Substitutions in a minibinder against a Pediococcus stilesii protein

The target is a CAAX prenyl protease 2/Lysostaphin resistance protein A-like domain-containing protein from Pediococcus stilesii, possibly a single domain of it.

Target sequence: MKLSKVSANQARLNNIQMNAPWTAFISLGLAAPIFEELLFRKMFFGMFFKSLEKQSTLIMGVLLSSSLFALAHNPAFELTTIPYFLAGIILSLLYATTGKLRYSIIIHAINNIIGLI

Starting binder, 67 residues: MSEKEKLKAEALKKYEKVKKELDYRIELFDELKEKPPPPSGEAIALLLEHAKKTRDIADLFKEIAEN

Co-folded model of the target and the binder:
């Protein structure tokens, strides 16, 4: 049962969706990168890596997170897995070196949009 | 507490923090899915399905950390 708290959030979402259809498209298209980056960057590095100051630890974290990201998208070992792995490396390196999830989310969303073109 | 148990507890704290963010966002999209009008309804349903699969993977990370 979702009552008063939900009502405030619902009003905000309704206003966005009704006023700007392109903002609804961008918000929905951005949502998947947000969930994926929360999982494969923020959660993965936060749970399994105490520090990324050593270059070897950073490289290992980048490779492992990128492998998991690629396999989650294409579990078969095919040529189509390679682009996900390479994109994962870029995203994980960006997150691991900056510490800022929003940068990896933005680049991820751009990459998804380019893939639609 | 042993070093292993300390590391495990730290990992689970990070899991809970991110899990809370995932759950909040899933709830928002769940509400958006229930709202007419329909132009975004199918897209919201697909994103919600994707978000729930992501949450399932997050729970798998928790299981890995606990063992």
């Amino acid at each position: 049962m979702k009552l008063s708290k939900v009502s405030a959030n619902q009003a905000r979402l309704n206003n966005i969706q009704m006023n700007a259809p392109w903002t609804a498209f961008i918000s929905l298209g951005l949502a998947a990168p947000i969930f994926e980056e929360l999982l494969f960057r923020k959660m993965f590095f936060g749970m399994f890596f105490k520090s990324l100051e050593k270059q070897s630890t950073l490289i290992m974290g980048v490779l492992l997170s990128s492998s998991l990201f690629a396999l989650a998208h294409n579990p078969a070992f095919e040529l189509t897995t390679i682009p996900y792995f390479l994109a994962g490396i870029i995203l994980s390196l960006l997150y691991a070196t900056t510490g800022k999830l929003r940068y990896s989310i933005i680049i991820h969303a751009i990459n998804n949009i380019i893939g639609l073109i | 507490m042993s070093e292993k148990e300390k590391l495990k507890a730290e990992a689970l704290k990070k899991y809970e923090k991110v899990k809370k963010e995932l759950d909040y966002r899933i709830e928002l999209f769940d509400e958006l899915k229930e709202k007419p009008p329909p132009p975004s309804g199918e897209a919201i349903a697909l994103l919600l399905e994707h978000a729930k699969k992501t949450r399932d993977i997050a729970d798998l990370f928790k299981e890995i950390a606990e063992n």

The site is a largely hydrophobic, helical surface that includes the target's Phe35, Leu38, Leu39, Met43, Met47 and Phe48, with charges at Glu36 and Lys42. The binder lays two helices against it and is the first current lead. All structures and outcomes here are computed predictions, not measurements.

Variant 1. With aspartate in place of Glu3 and leucine in place of Phe61, the binder is predicted to bind less strongly than the current lead. Glu3 only grazes the target's Lys50, but Phe61, on the second helix, nestles among the target's Leu39, Met43, Phe44, Met47, Phe48 and Leu68. The variant has no reliable pose. Leucine may underfill this hydrophobic pocket, though the paired substitution could contribute.

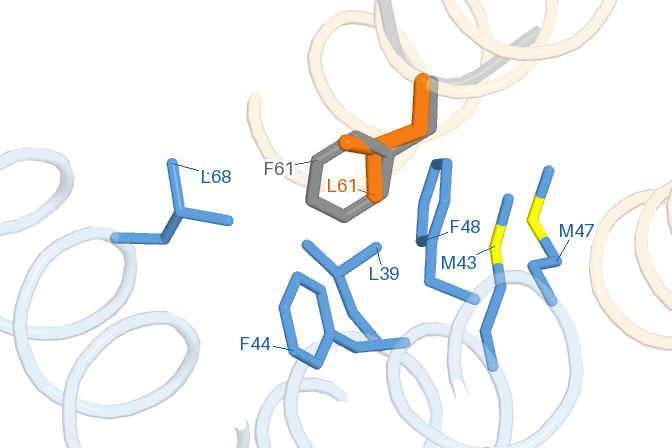
Leucine in place of Phe61 among the target's Leu39, Met43, Phe44, Met47, Phe48 and Leu68, with the old side chain gray, the new one orange and target residues blue. These views use one predicted model apiece and draw its polar contacts as dashes; the description keeps to bonds found in a majority of the models.

Variant 2. Glutamate in place of Tyr15, with proline in place of Lys19, is expected to weaken the complex. On the first helix, Tyr15 rests against the target's Met43 and Met47, while Lys19 just brushes Met43. The variant cannot be placed with confidence. A charge beside the methionines and a helix-breaking proline are both plausible causes.

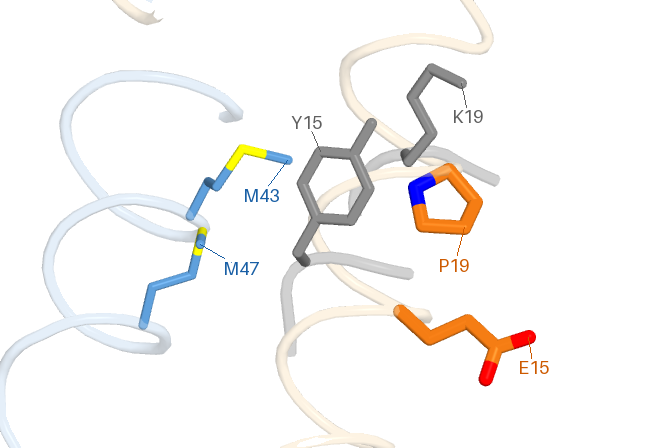
Glutamate in place of Tyr15 and proline in place of Lys19, overlaid on the earlier pose by the target's Met43 and Met47.

Variant 3. Introducing phenylalanine in place of Tyr15 and threonine in place of Lys19 lowers the predicted affinity. Phenylalanine keeps a ring that could suit the target's methionines, yet the pose is uncertain. The old contacts offer little explanation; the missing hydroxyl or threonine's poorer fit in a helix may matter.

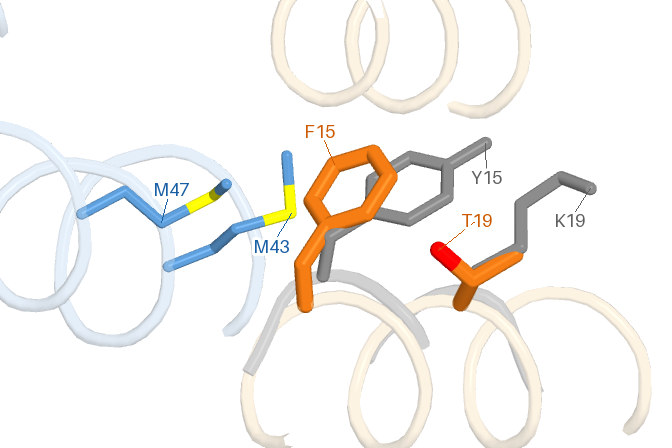
Phenylalanine in place of Tyr15 and threonine in place of Lys19, near the target's Met43 and Met47.

Variant 4. With valine in place of Leu22 and leucine in place of Arg25, the modelled complex seems more loosely bound. Both first-helix residues lie against the target's Phe35, with Leu22 also reaching Leu38 and Arg25 reaching Ile34. No dependable pose emerges. The replacements are hydrophobic but shorter, so they may lack the reach to cover this patch.

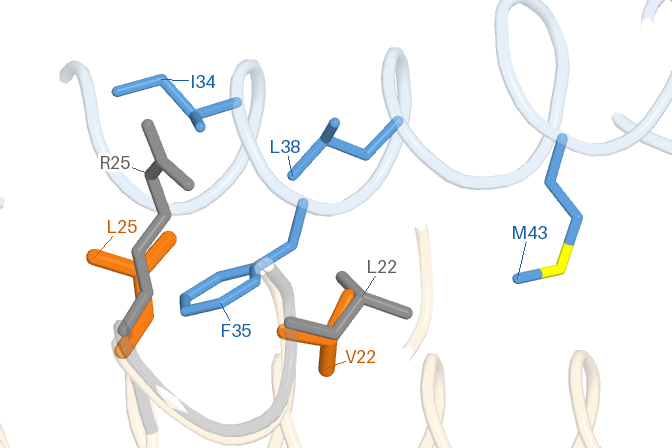
Valine in place of Leu22 and leucine in place of Arg25, overlaid on the earlier pose by the target's Ile34, Phe35 and Leu38.

Variant 5. For alanine in place of Asp30 and tryptophan in place of Phe61, the predicted consequence is little or no difference. Asp30 has no lasting contact with the target. The pocket around Phe61 may tolerate another aromatic ring, but the variant's pose is too uncertain to show this. The current lead stays.

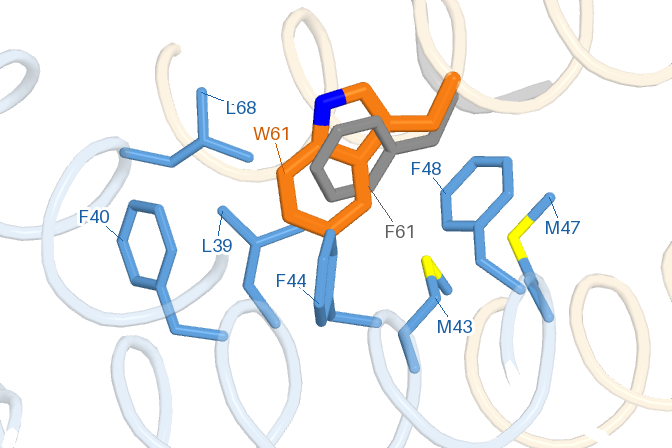
Tryptophan in place of Phe61, with the target's Leu39, Met43, Phe44, Met47 and Phe48.

Variant 6. Glutamine in place of Leu22, with phenylalanine in place of His50, is computed to be unfavorable. His50, on the second helix, touches the target's Ala32 and hydrogen-bonds to Glu36. Phenylalanine cannot form that bond, and glutamine brings a polar group to the target's Phe35 and Leu38. Either mismatch could account for the loss, and no pose is convincing.

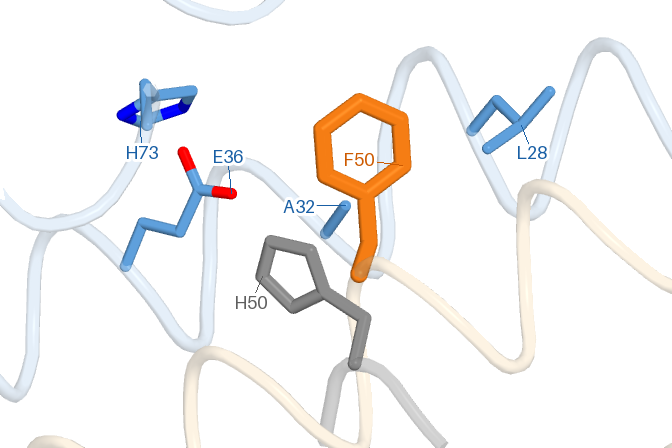
Phenylalanine in place of His50, near the target's Ala32, Glu36 and His73.

Variant 7. If the binder takes aspartate in place of Thr54 and valine in place of Ala65, it is expected to bind less strongly. On the second helix, Thr54 meets the target's Phe35 and Leu39, whereas Ala65 only skims Met47 and Phe48. The variant's placement is unresolved. Burying a carboxylate against Phe35 and Leu39 is probably costly, although valine may share the blame.

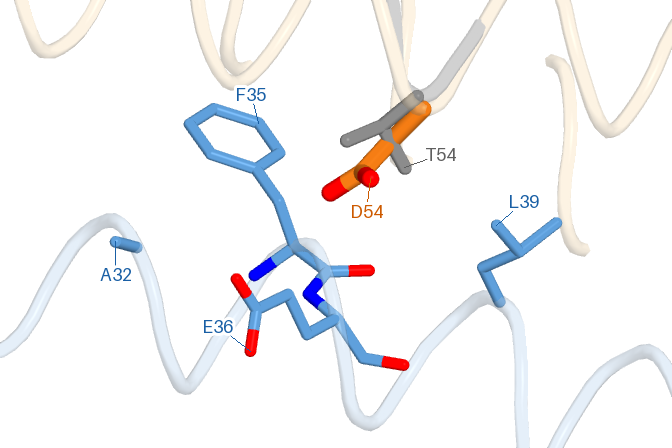
Aspartate in place of Thr54, overlaid on the earlier pose by the target's Phe35, Glu36 and Leu39.

Variant 8. Methionine in place of Ala11, with valine in place of Ala51, is predicted to weaken the complex. Ala11, on the first helix, sits against the target's Met47, and Ala51, on the second, against Phe35. Larger side chains may crowd these close approaches, though there is no trustworthy pose to confirm it.

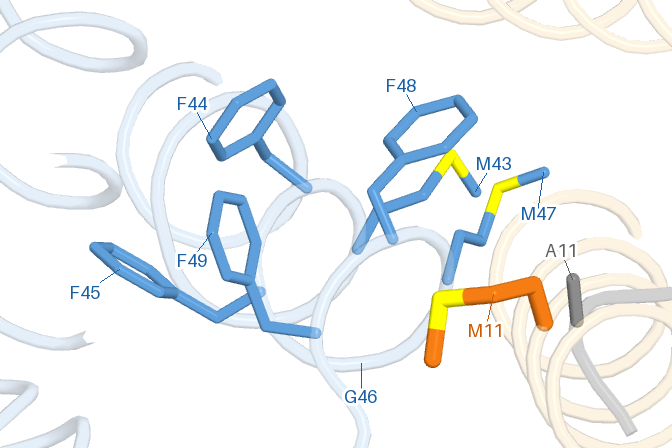
Methionine in place of Ala11, overlaid on the earlier pose near the target's Gly46, Met47 and Phe48.

Variant 9. Introducing leucine in place of Lys33 and glutamine in place of Pro36 greatly increases the predicted affinity. Neither position, one late in the first helix and the other in the following loop, steadily touches the target before or after. Nearby, the binder's Pro39 now meets the target's Asn19 and Ala20, and its Ser40 hydrogen-bonds to Thr23, while its Thr54 loses touch with Phe35. The pair may help the loop settle onto the target, but the credit cannot be divided. Both substitutions carry forward in the new current lead.

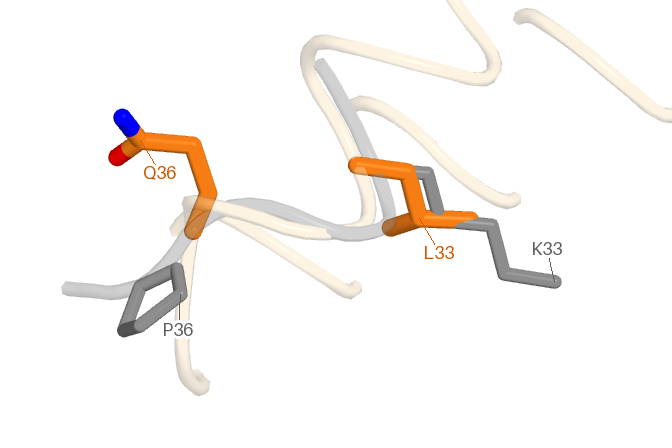
Leucine in place of Lys33 and glutamine in place of Pro36, with the earlier binder overlaid on the variant's pose and no target residue near enough to draw.

Variant 10. With leucine in place of Ala11 and tryptophan in place of Ala51, the modelled complex seems far more loosely bound. The alanines face the target's Met47 and Phe35 respectively, and the variant has no reliable pose. As in variant 8, enlarging both is penalized, suggesting that at least one position has little spare room.

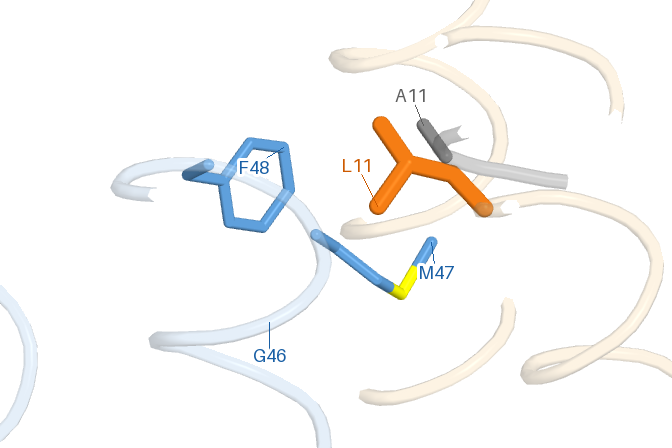
Leucine in place of Ala11, near the target's Gly46, Met47 and Phe48.

Variant 11. For glutamate in place of Lys14 and tyrosine in place of Leu47, the predicted consequence is a large gain. Glu14, on the first helix, lies against the target's Gly46 and Met47 as lysine did. Tyr47, on the second, retains leucine's contacts with the target's Ser27, Ala31 and Phe35 but gives up Ala32. The binder's Phe29 now reaches the target's Ile26 and Leu30, and its Arg25 reaches Ile34. Meanwhile the binder's Ser40 loses its hydrogen bond, its Pro39 leaves Ala20, and its Ala51 leaves Phe35.

The broad tyrosine ring may seat the helices better, and glutamate may suit the target's nearby Lys42, though no salt bridge to it appears. Neither is tested alone, and both carry forward in the new current lead.

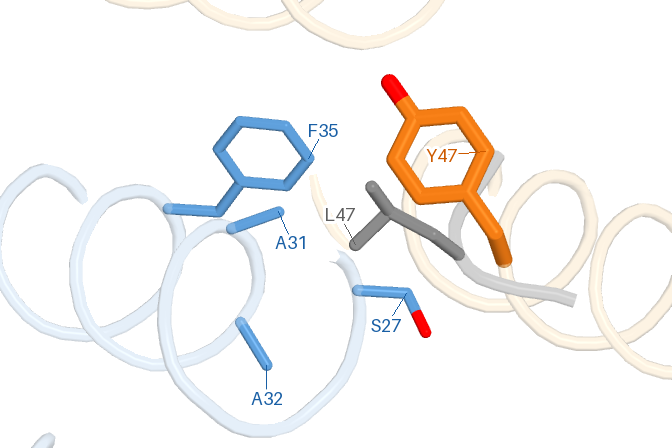
Tyrosine in place of Leu47, with the target's Ser27, Ala31, Ala32 and Phe35.

Variant 12. Tryptophan in place of Tyr15, with aspartate in place of Pro38, is computed to be unfavorable. Trp15 still covers the target's Met43 and Met47, and loop position 38 stays clear of the target. The binder's Glu14 gains a salt bridge to the target's Lys42, but its Lys17 comes close to that same positive charge. The binder's Arg25 leaves Ile34, and its Phe29 trades the target's Ile26 and Leu30 for Ser27. Repulsion and lost hydrophobic packing may outweigh the new bridge.

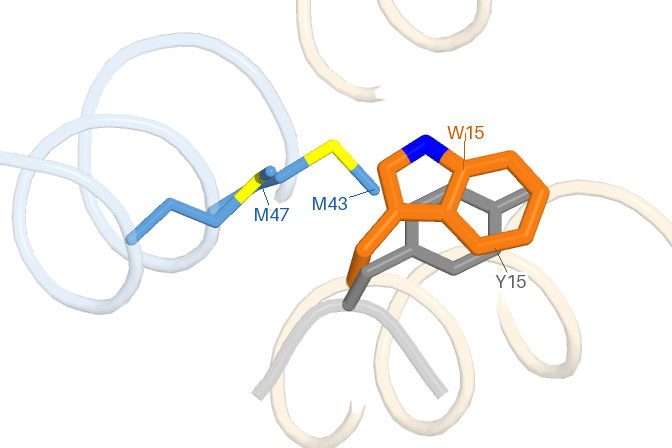
Tryptophan in place of Tyr15, with the target's Met43 and Met47.

Variant 13. With tryptophan in place of Tyr15 and leucine in place of Arg25, the binder is expected to bind less strongly. Trp15 again keeps the methionine contacts. Leu25 touches the target's Ile34 and Phe35 but misses Leu38, which arginine reaches. The binder's Phe29 leaves the target's Leu30, Ile34 and Phe35 for Ser27. A new backbone hydrogen bond between the binder's Ser40 and the target's Thr23, and packing of its Ala43 against Ala24, apparently do not compensate.

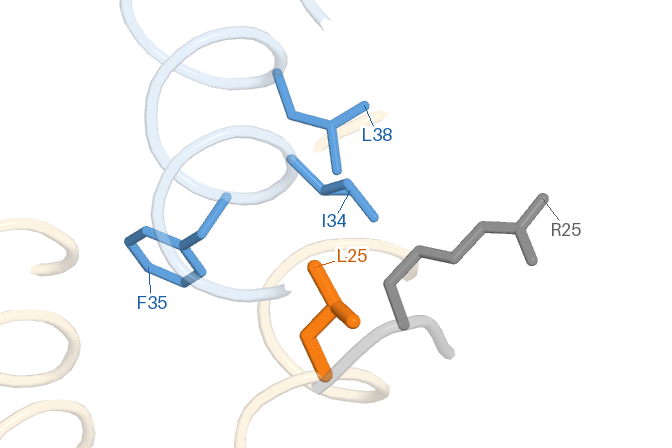
Leucine in place of Arg25, with the target's Ile34, Phe35 and Leu38.

Variant 14. Leucine in place of Arg25, with aspartate in place of Pro38, is predicted to weaken the complex. Asp38 makes no stable contact, Leu25 again misses the target's Leu38, and the binder's Phe29, Ser40 and Ala43 change partners as in variant 13. The repeat points to the shared leucine, though it is never tried alone. Arginine's long side chain probably serves as a packing surface here.

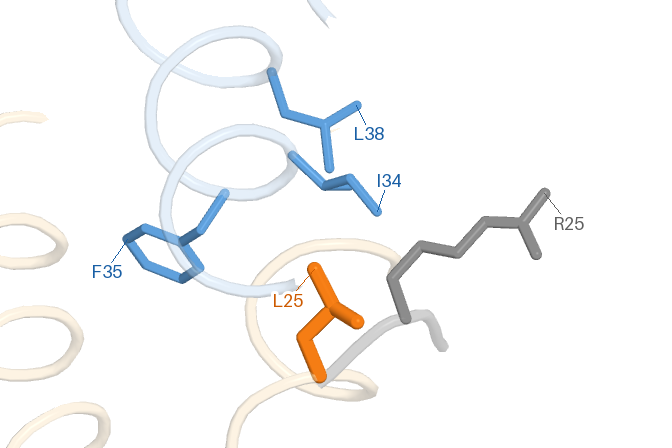
Leucine in place of Arg25, beside the target's Ile34, Phe35 and Leu38.

Variant 15. Introducing methionine in place of Glu14 and serine in place of Ala45 sharply lowers the predicted affinity. Glu14 borders the target's Gly46 and Met47, while Ala45, on the second helix, has no persistent contact. The variant's pose is uncertain, and the old contacts do not explain so large a loss. Losing the charge or destabilizing the helix with serine may contribute.

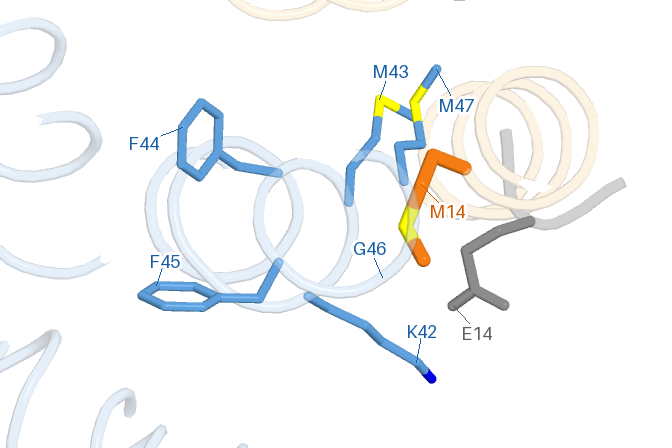
Methionine in place of Glu14, overlaid on the earlier pose near the target's Lys42, Gly46 and Met47.

Variant 16. With arginine in place of Phe61 and leucine in place of Ala65, the modelled complex seems much more loosely bound. Arginine would bring a charge into the hydrophobic pocket that phenylalanine fills, and leucine adds bulk where alanine only skirts the target's Met47 and Phe48. No dependable pose results, and the buried charge is the likelier cause.

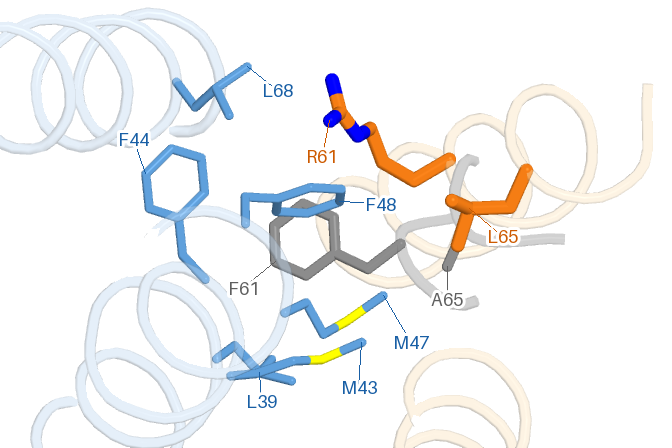
Arginine in place of Phe61 and leucine in place of Ala65, near the target's Met43, Phe44, Met47 and Phe48.

Variant 17. For glutamine in place of Leu33 and tryptophan in place of Glu42, the predicted consequence is a large loss. In the current lead, Leu33 now rests on the target's Thr23 and Ile26; glutamine makes no steady contact. The binder's Glu42, on the second helix, forms a salt bridge with the target's Arg12 and lies against Ile16, whereas tryptophan merely grazes Ile16. The binder's Phe29 also leaves the target's Ile26 and Leu30, and its Glu21 leaves Leu38. The binder's Tyr47 and Ala51 regain Ala32 and Phe35 respectively, but this seems too little to offset the lost packing and salt bridge.

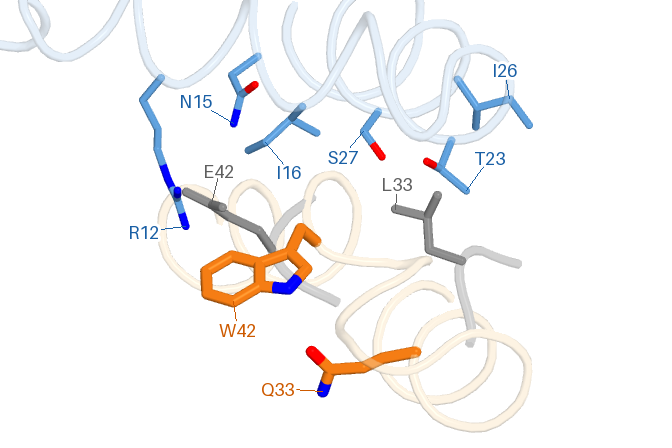
Glutamine in place of Leu33 and tryptophan in place of Glu42, near the target's Arg12, Ile16, Thr23 and Ile26.

The best design is variant 11, carrying Glu14, Leu33, Gln36 and Tyr47. It is predicted to bind far more strongly than the starting binder, with a confidently modelled interface.

Final sequence: MSEKEKLKAEALKEYEKVKKELDYRIELFDELLEKQPPPSGEAIALYLEHAKKTRDIADLFKEIAEN

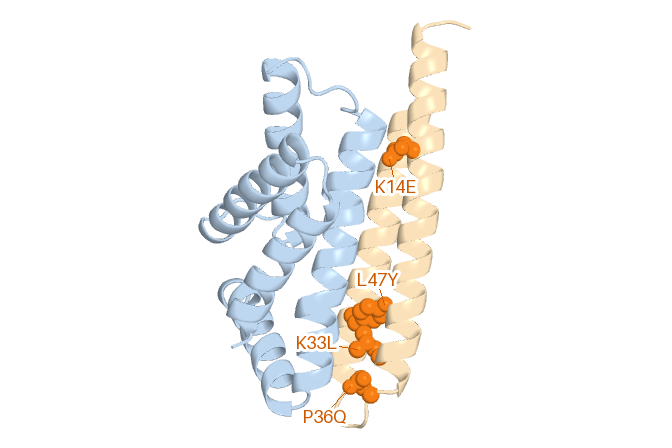
The final complex, with the target pale blue, the binder pale orange and side chains that differ from the start as orange spheres.

The predictions favor a long hydrophobic seam, although paired substitutions leave each position's share uncertain. At one end, they favor an aromatic ring at binder position 61, in the pocket around the target's Phe44 and Phe48, and Tyr15 over the target's Met43 and Met47. In the middle, the binder's Leu22, Arg25, Phe29, Tyr47 and uncharged Thr54 gather around the target's Phe35. Beyond them, the binder's hydrophobic Leu33 covers the target's Thr23 and Ile26.

Polar groups are favored where they have partners: the binder's His50 with the target's Glu36, its Glu21 with Lys42, and its Glu42 and Glu49 with Arg12. Glu14 and the loop's Gln36 are worth keeping as members of the favored pairs. The predictions argue against charges at binder positions 15, 54 and 61, shorter side chains at 22 and 25, added bulk at 11 and 51, proline within the first helix, and changes that draw Phe29 off the target's hydrophobic surface.